User: The target is a Burkholderiaceae peptidase, possibly just one domain.

Target sequence: MSVRQLCAAVALILAAGLSNAQGGTSEARLSPAGFAGRWVVTDVVAYSTISAGIPEAKRILGQVLTISPKGIEFSNQNCTPHDGFLVSEVDSAAKLKELYDVYPPDVGLPARTTLLDSANCTAVFRMADNRIAFGWNGVMVRAMREK

Starting nanobody, numbered sequentially: EVQLQASGGGLVQAGGSLRLSCAASGRTISTYVMAWFRQAPGKEREFVTAIIGGTDSTSYTDSVKGRFTISRDNAKNTVYLEMNSLKPEDTAVYYCATREFSGSYYLDDEKAYDYWGQGTQVTVSS

Backbone model:
């Protein structure tokens, strides 16, 4: 069973519980929300258990991840999320271990963060400021918003 | 568009070996993630193994480690699954799948794969 199924179930439970008591709780959205824009890869921070390694890491430094409502573009590849985007708050350590089998100090995420998720594209972690972290062929990188 | 053709299945006794092939056409798959999934009767399709383009790094589900080996022949645009020490619980329809986009964080999530071959039946008798 995919860990993704468990995450979706948890999100639905929280939304259902809140909507019973309050009508103002935000739900999962199909749009990328505040992740939209262009993000320049600045550094490599970790490698997952299986990865394309250092050659891929060197190749992607300085490249631009473009996130828009229609999808994600990176490294001359395009991805349209099959089930749209999901934006949620996550425990950074748990999610990094779940998705990439890496530790939070290696990536530099805050204890809790906002995640942009899709099954067939990448997962994007929000860092404190104009920074994100994401994985590419098992190479974990940080990126800054292009100004 | 990529088309995948899985072949090489059959009937084999426990302890035996088979080699499956997944031939790709339409595009060169040398940089793609290639995976094998399997589905036993009455069960959900499950991940077996994948090979990452570029470095040919591999991942295996625990139940097949040490018995199965994935490999790629880029000249033939083909991926292989060598299955040794086969057990009755390996009986399933085996599917190859691929994706071009390298950003997906799951190797083992079937939703992360864009192109699927038709299955090939593997039956392991005791």
């Amino acid at each position: 069973m995919s860990v993704r199924q468990l995450c979706a179930a948890v999100a639905l439970i929280l939304a259902a519980g809140l909507s019973n008591a309050q009508g103002g709780t935000s739900e999962a959205r199909l749009s990328p929300a505040g992740f939209a824009g262009r993000w320049v890869v600045t550094d490599v921070v970790a490698y997952s258990t299986i990865s394309a390694g250092i050659p891929e890491a060197k190749r992607i430094l300085g490249q631009v991840l473009t996130i828009s409502p229609k999808g994600i573009e990176f490294s001359n590849q395009n991805c349209t999320p099959h089930d749209g985007f999901l934006v949620s708050e996550v425990d950074s350590a748990a999610k990094l271990k779940e998705l990439y089998d890496v530790y939070p100090p290696d990536v530099g995420l805050p204890a809790r963060t906002t995640l942009l998720d899709s099954a067939n594209c990448t997962a994007v972690f929000r860092m404190a400021d104009n920074r994100i972290a994401f994985g590419w062929n098992g190479v974990m990188v940080r990126a800054m918003r292009e100004k | 568009e990529v088309q995948l053709q899985a072949s090489g299945g059959g009937l084999v006794q426990a302890g035996g070996s088979l080699r499956l092939s997944c031939a790709a056409s339409g595009r060169t798959i040398s940089t793609y993630v290639m995976a094998w999934f399997r589905q036993a009767p009455g069960k959900e399709r499950e991940f077996v193994t994948a090979i990452i383009g570029g470095t040919d790094s591999t991942s295996y589900t625990d139940s097949v480690k040490g018995r199965f080996t994935i490999s790629r022949d880029n000249a033939k645009n083909t991926v292989y699954l060598e299955m040794n020490s086969l057990k009755p619980e390996d009986t399933a329809v085996y599917y190859c799948a691929t994706r071009e986009f390298s950003g997906s964080y799951y190797l083992d999530d079937e939703k992360a794969y864009d192109y699927w071959g038709q299955g090939t039946q593997v039956t392991v008798s005791s």

Expert: All structures and binding changes here are computed predictions, not measurements.

User: In the first trial, is predicted binding gained or reduced with G103->H/S104->Y?

Expert: Reduced. In the binder's CDR3 loop, G103 makes a backbone hydrogen bond to target T122, and S104 grazes target A119 through T122. Two rings may crowd this spot, but the variant cannot be placed reliably. The starting design remains the reference, the best so far.

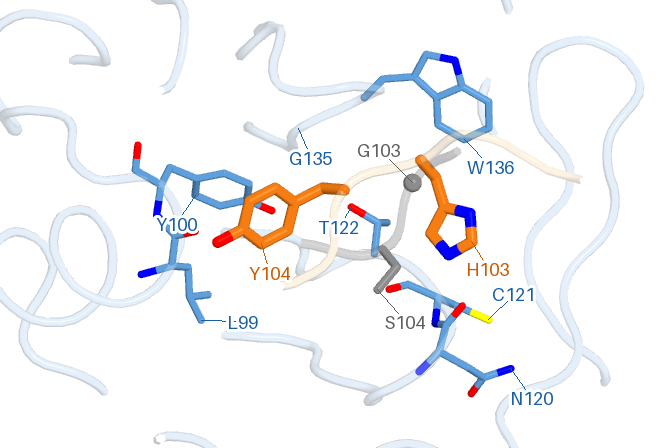
G103->H/S104->Y overlaid on the earlier pose near target Y100, T122 and W136, with old side chains gray, new ones orange and target residues blue. Throughout, dashed lines are the polar contacts of just the one model drawn; the text follows the consensus of the predictions, so the two can differ.

User: Does F101->M/S102->I/D109->W outperform the reference in predicted binding?

Expert: No, it underperforms, and its placement is uncertain. Binder F101 normally nestles against target I72, C79, C121 and W136, S102 hydrogen-bonds to target Q77 and N137, and D109 is peripheral. Losing the ring or the hydroxyl could each be costly.

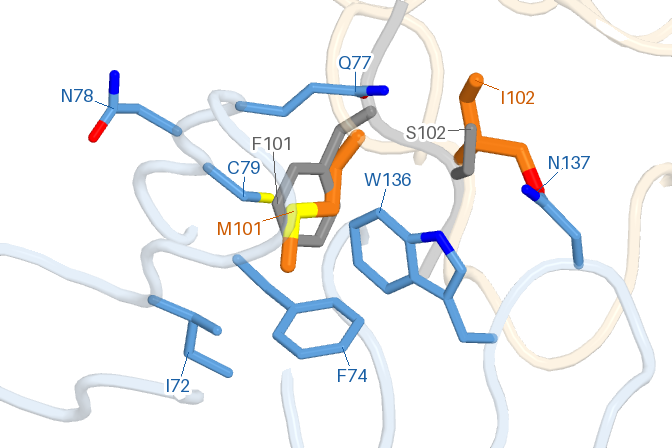
F101->M/S102->I near target I72, Q77, W136 and N137.

User: Is modelled binding impaired by V33->T/Y106->A?

Expert: Not at all; it's enhanced, and this becomes the reference. In CDR1, T33 brushes target N137, where valine had no steady contact. Y106 leaned on target L99, whereas A106 forms a backbone-to-backbone hydrogen bond with it, perhaps because the loop can approach more closely. The pose shifts, bringing framework F47 onto target I50 and letting binder S59 replace S57 in bonding to target S51's backbone.

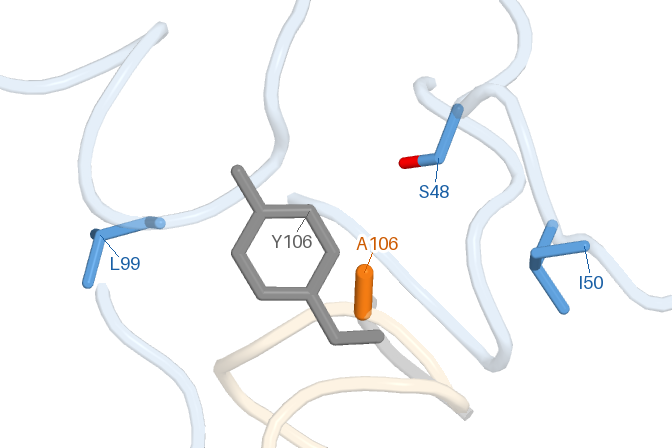
Y106->A near target I50 and L99, with the old binder overlaid on the new pose.

User: Is predicted binding preserved, improved or reduced following T55->S/G103->L/D108->S?

Expert: Reduced. S55, in CDR2, adds a hydrogen bond to target E56, and S108 keeps the contact with target I50. Leucine presses on target T122 and F134, where glycine made only light contact, and binder S102 loses its backbone bond to target Q77. The added bulk may displace the loop.

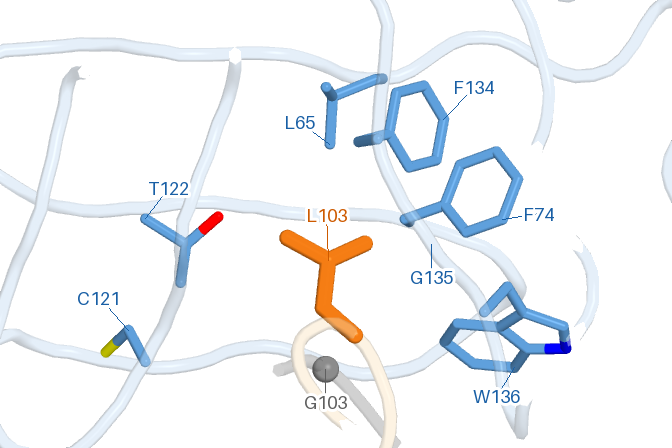
G103->L near target T122, F134 and W136.

User: Is computed binding gained or reduced with T33->V/L107->Y?

Expert: Reduced. Binder position 33 loses its light contact with target N137. In CDR3, L107 lay against target I50, S51 and N137, but tyrosine retains only I50. The pose shifts, undoing binder F47's contact and S59's hydrogen bond. Either swap could be responsible.

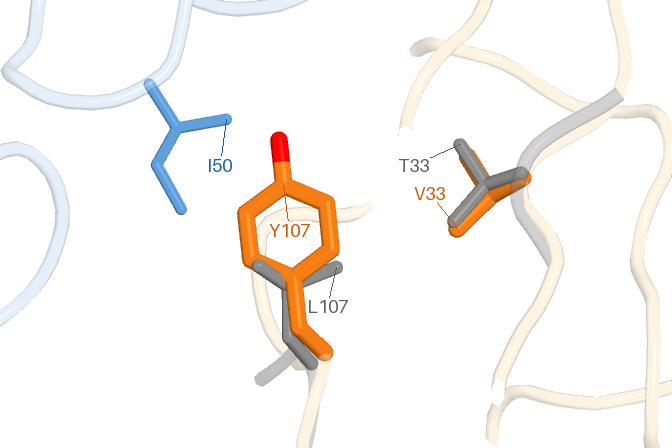
T33->V/L107->Y near target I50, with the old binder overlaid on the new pose.

User: Does L107->F alone beat the reference in predicted binding?

Expert: No, it underperforms. Phenylalanine meets the same target residues as leucine, but binder S59 loses its bond to target S51. The ring may fit this surface less comfortably.

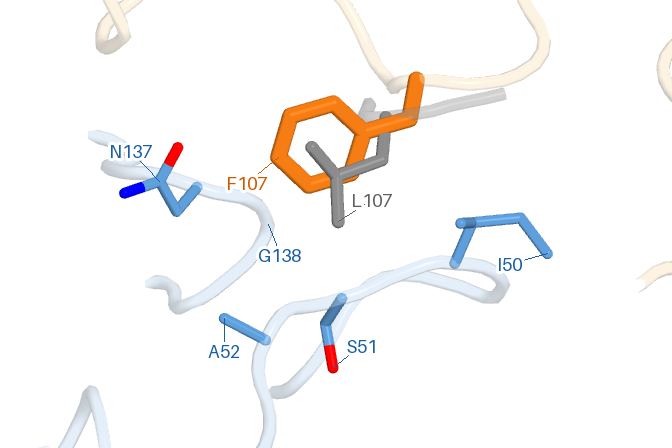
L107->F near target I50, S51 and N137.

User: Is predicted binding impaired by T55->S/L107->I?

Expert: No, it's enhanced, and both swaps carry forward. S55 only skims target E56 and R59, where threonine rested on R59. I107 keeps leucine's partners, and binder G103 gains a backbone hydrogen bond to target Y100. Isoleucine's different branching may settle the loop, though neither swap is isolated.

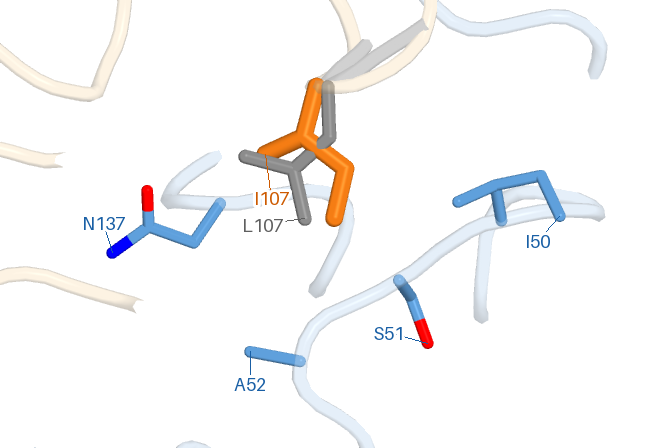
L107->I near target I50, S51 and N137.

User: Is modelled binding preserved, improved or reduced following D108->S?

Expert: Preserved, so the reference stands. Both side chains touch target I50, and binder T31's new backbone bond to target Q77 brings no clear benefit. The negative charge at 108 appears dispensable.

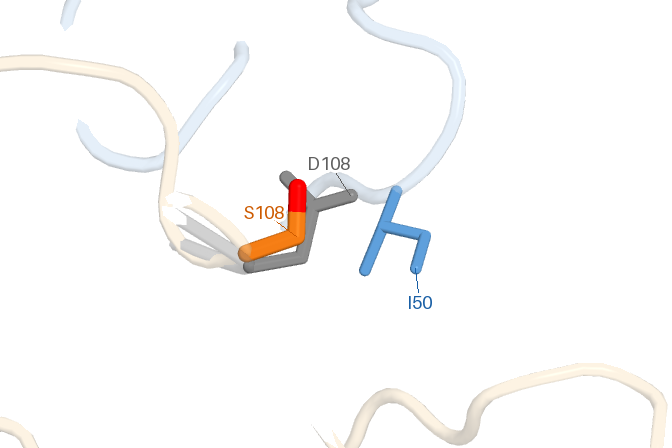
D108->S beside target I50.

User: Is predicted binding gained or reduced with I52->T?

Expert: Gained, making this the reference. In CDR2, threonine keeps isoleucine's contacts with target A52 and N137. Binder S57 now touches A52 and hydrogen-bonds to its backbone, while binder T31 bonds to target Q77. A smaller, more polar side chain may let CDR2 sit closer.

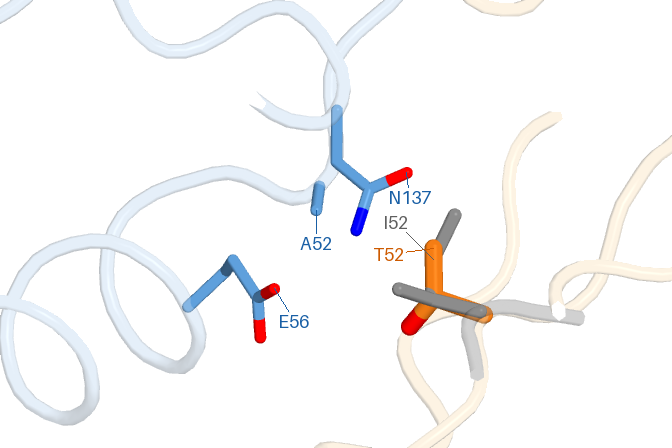
I52->T near target A52, E56 and N137.

User: Does S102->N/I107->W outperform the reference in computed binding?

Expert: No, they perform alike, and the reference stays. N102 keeps serine's backbone bonds to target Q77 and N137 but drops the side-chain bond to Q77. W107 covers isoleucine's partners and adds a hydrogen bond to N137, while binder S59 loses its bond to target S51. Gains and losses may cancel, so a large ring at 107 can be tolerated.

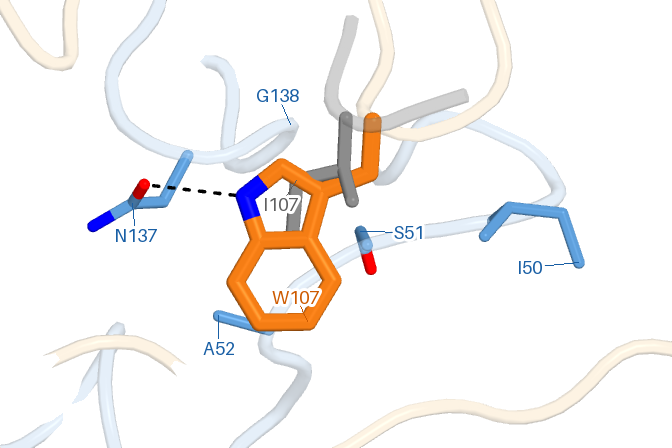
I107->W near target I50, S51, A52 and N137.

User: Is predicted binding impaired by T52->S/G103->H?

Expert: Yes, impaired. Serine only grazes target A52 and N137, which threonine contacted firmly. Histidine gives up glycine's backbone bonds to target Y100 and T122, and binder S104 loses its backbone pairing with target C121. This again suggests little room at 103, although the missing methyl at 52 may contribute.

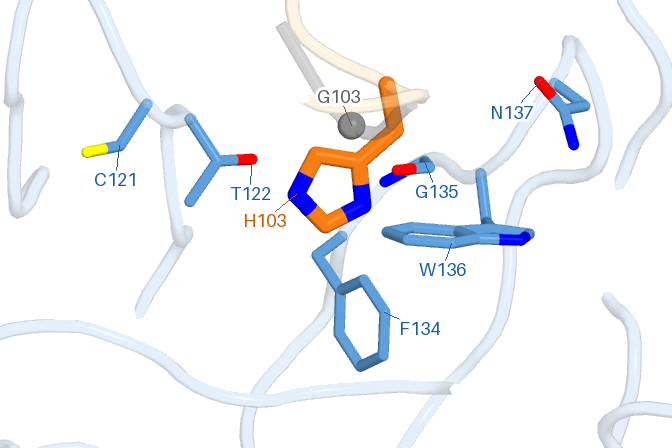
G103->H near target C121, T122 and W136.

User: Is computed binding preserved, improved or reduced following R99->G/Y105->F/D109->S?

Expert: Improved, and all three CDR3 swaps join the reference. Binder positions 99 and 109 lose only faint contacts. Y105 rested on target L99, whereas F105 tucks among target Y47, Y100, V139 and M140 and makes a backbone bond to target S48. Binder E100 gains a bond to target H82, while S104's backbone switches from target C121 to N137. Dropping the hydroxyl could ease burial of the ring, and glycine could help the loop rearrange.

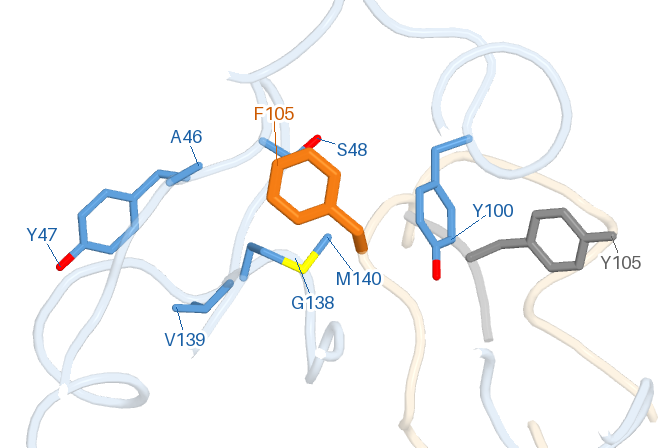
Y105->F near target Y47, Y100 and M140, with the old binder overlaid on the new pose.

User: Is predicted binding gained or reduced with S102->D/S104->R/D108->A?

Expert: Gained, giving a new reference. S104 made backbone bonds to target N137 and G138. Arginine instead forms a salt bridge with target D117, hydrogen-bonds to target Y100 and S118, and lies along target C121 and T122. D102 retains serine's bonds to target Q77 and N137, and A108 still touches target I50. The charge pairing is a plausible cause, though it isn't tested alone.

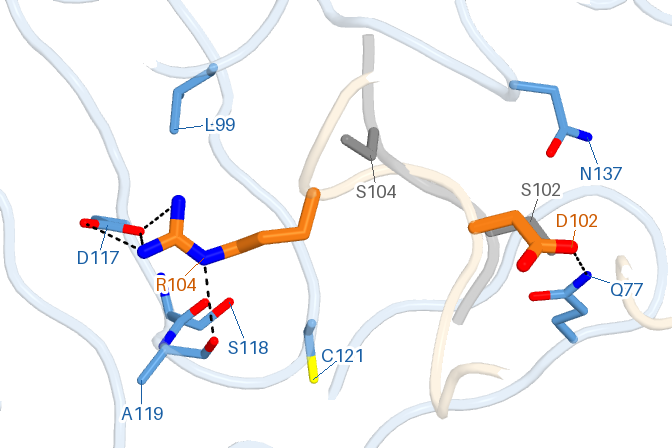
S102->D/S104->R near target Q77, D117, S118 and N137.

User: Does G103->Q/R104->L outperform the reference in modelled binding?

Expert: No, it falls far behind. Glutamine leans on target W136 in place of glycine's backbone bonds to target Y100 and T122. Leucine cannot pair with target D117 and merely brushes W136 and N137. Binder E100 also loses a bond to target N120, suggesting wider disruption of the loop.

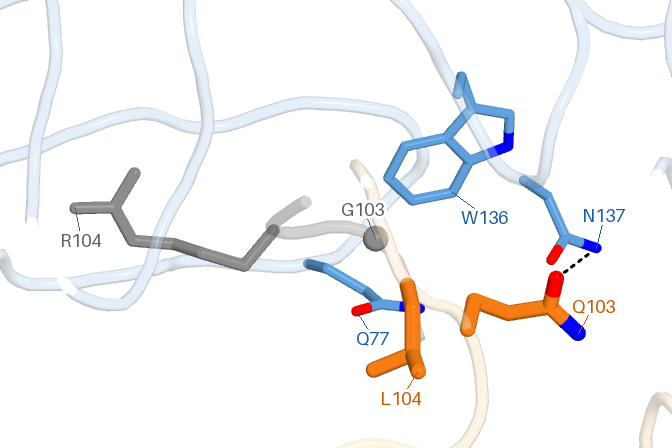
G103->Q/R104->L near target W136 and N137, with the old binder overlaid on the new pose.

User: Is predicted binding impaired by D102->G/R104->L/I107->G?

Expert: Yes, severely, and no dependable pose emerges. The swaps remove side chains that engage target Q77, D117 and I50, respectively, and two more glycines may also make the loop too floppy.

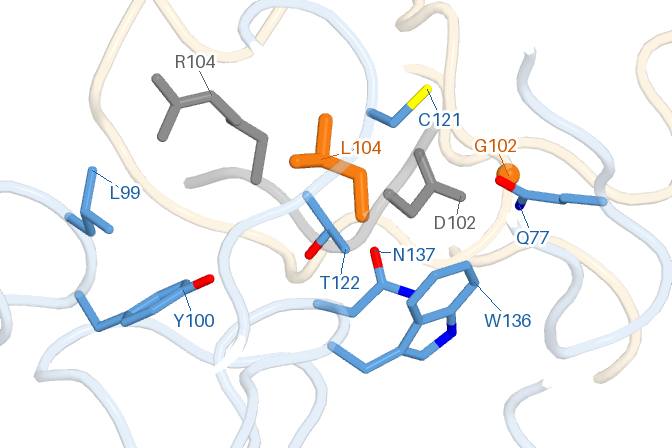
D102->G/R104->L overlaid on the earlier pose near target Q77, T122 and N137.

User: Is predicted binding preserved, improved or reduced following S59->F/G103->K/F105->N?

Expert: Greatly reduced, with the arrangement unresolved. In the reference, binder S59 bonds to target S51, G103 bonds to target Y100 and T122, and F105 rests on target L99. The swaps remove a hydroxyl, add bulk and replace a hydrophobic ring, and any of these could matter.

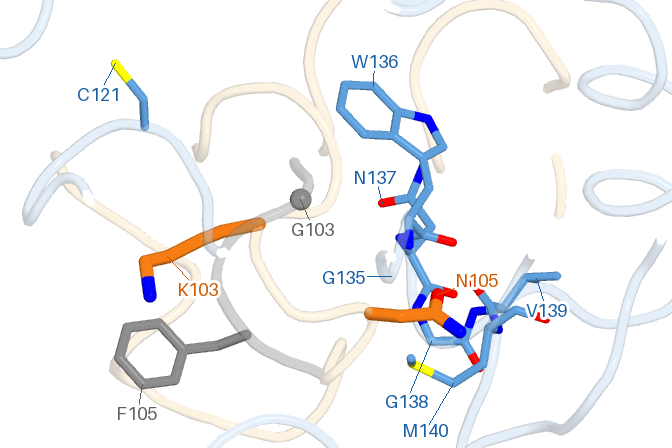
G103->K/F105->N overlaid on the earlier pose near target W136, N137 and M140.

User: Which design is best overall, and what does this target want?

Expert: The design carrying V33->T/I52->T/T55->S/R99->G/S102->D/S104->R/Y105->F/Y106->A/L107->I/D108->A/D109->S is predicted to bind far better than the start, with a confidently modelled interface.

Final sequence: EVQLQASGGGLVQAGGSLRLSCAASGRTISTYTMAWFRQAPGKEREFVTAITGGSDSTSYTDSVKGRFTISRDNAKNTVYLEMNSLKPEDTAVYYCATGEFDGRFAIASEKAYDYWGQGTQVTVSS

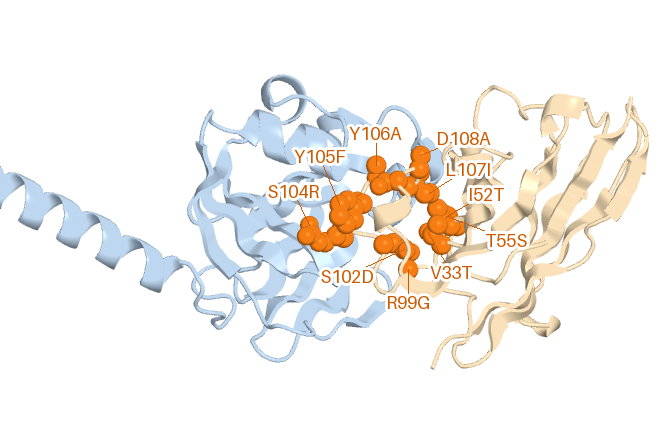
The whole final complex, with the target pale blue, the binder pale orange and side chains that differ from the start as orange spheres.

The predictions favor an interface carried by CDR3, though most swaps come in groups, leaving individual roles inferred. Binder F101 supplies a ring for the hydrophobic patch around target I72 and W136. A small polar residue at 102 bonds to target Q77 and N137, glycine at 103 offers its backbone to target Y100 and T122, and arginine at 104 pairs with target D117.

Phenylalanine at 105 and alanine at 106 suit target L99, although the ring's placement varies between models. Isoleucine at 107 and framework F47 cover target I50, while 108 needs no charge. Outside CDR3, the predictions favor small hydroxyl-bearing residues: threonines at 33 and 52 beside target N137, and serines at 55 and 59 for target E56 and S51.

They disfavor replacing G103, since every variant that does so fares worse, always alongside other swaps. Also best avoided are leucine at 104, phenylalanine or tyrosine at 107, and combinations that strip the side chains anchoring CDR3.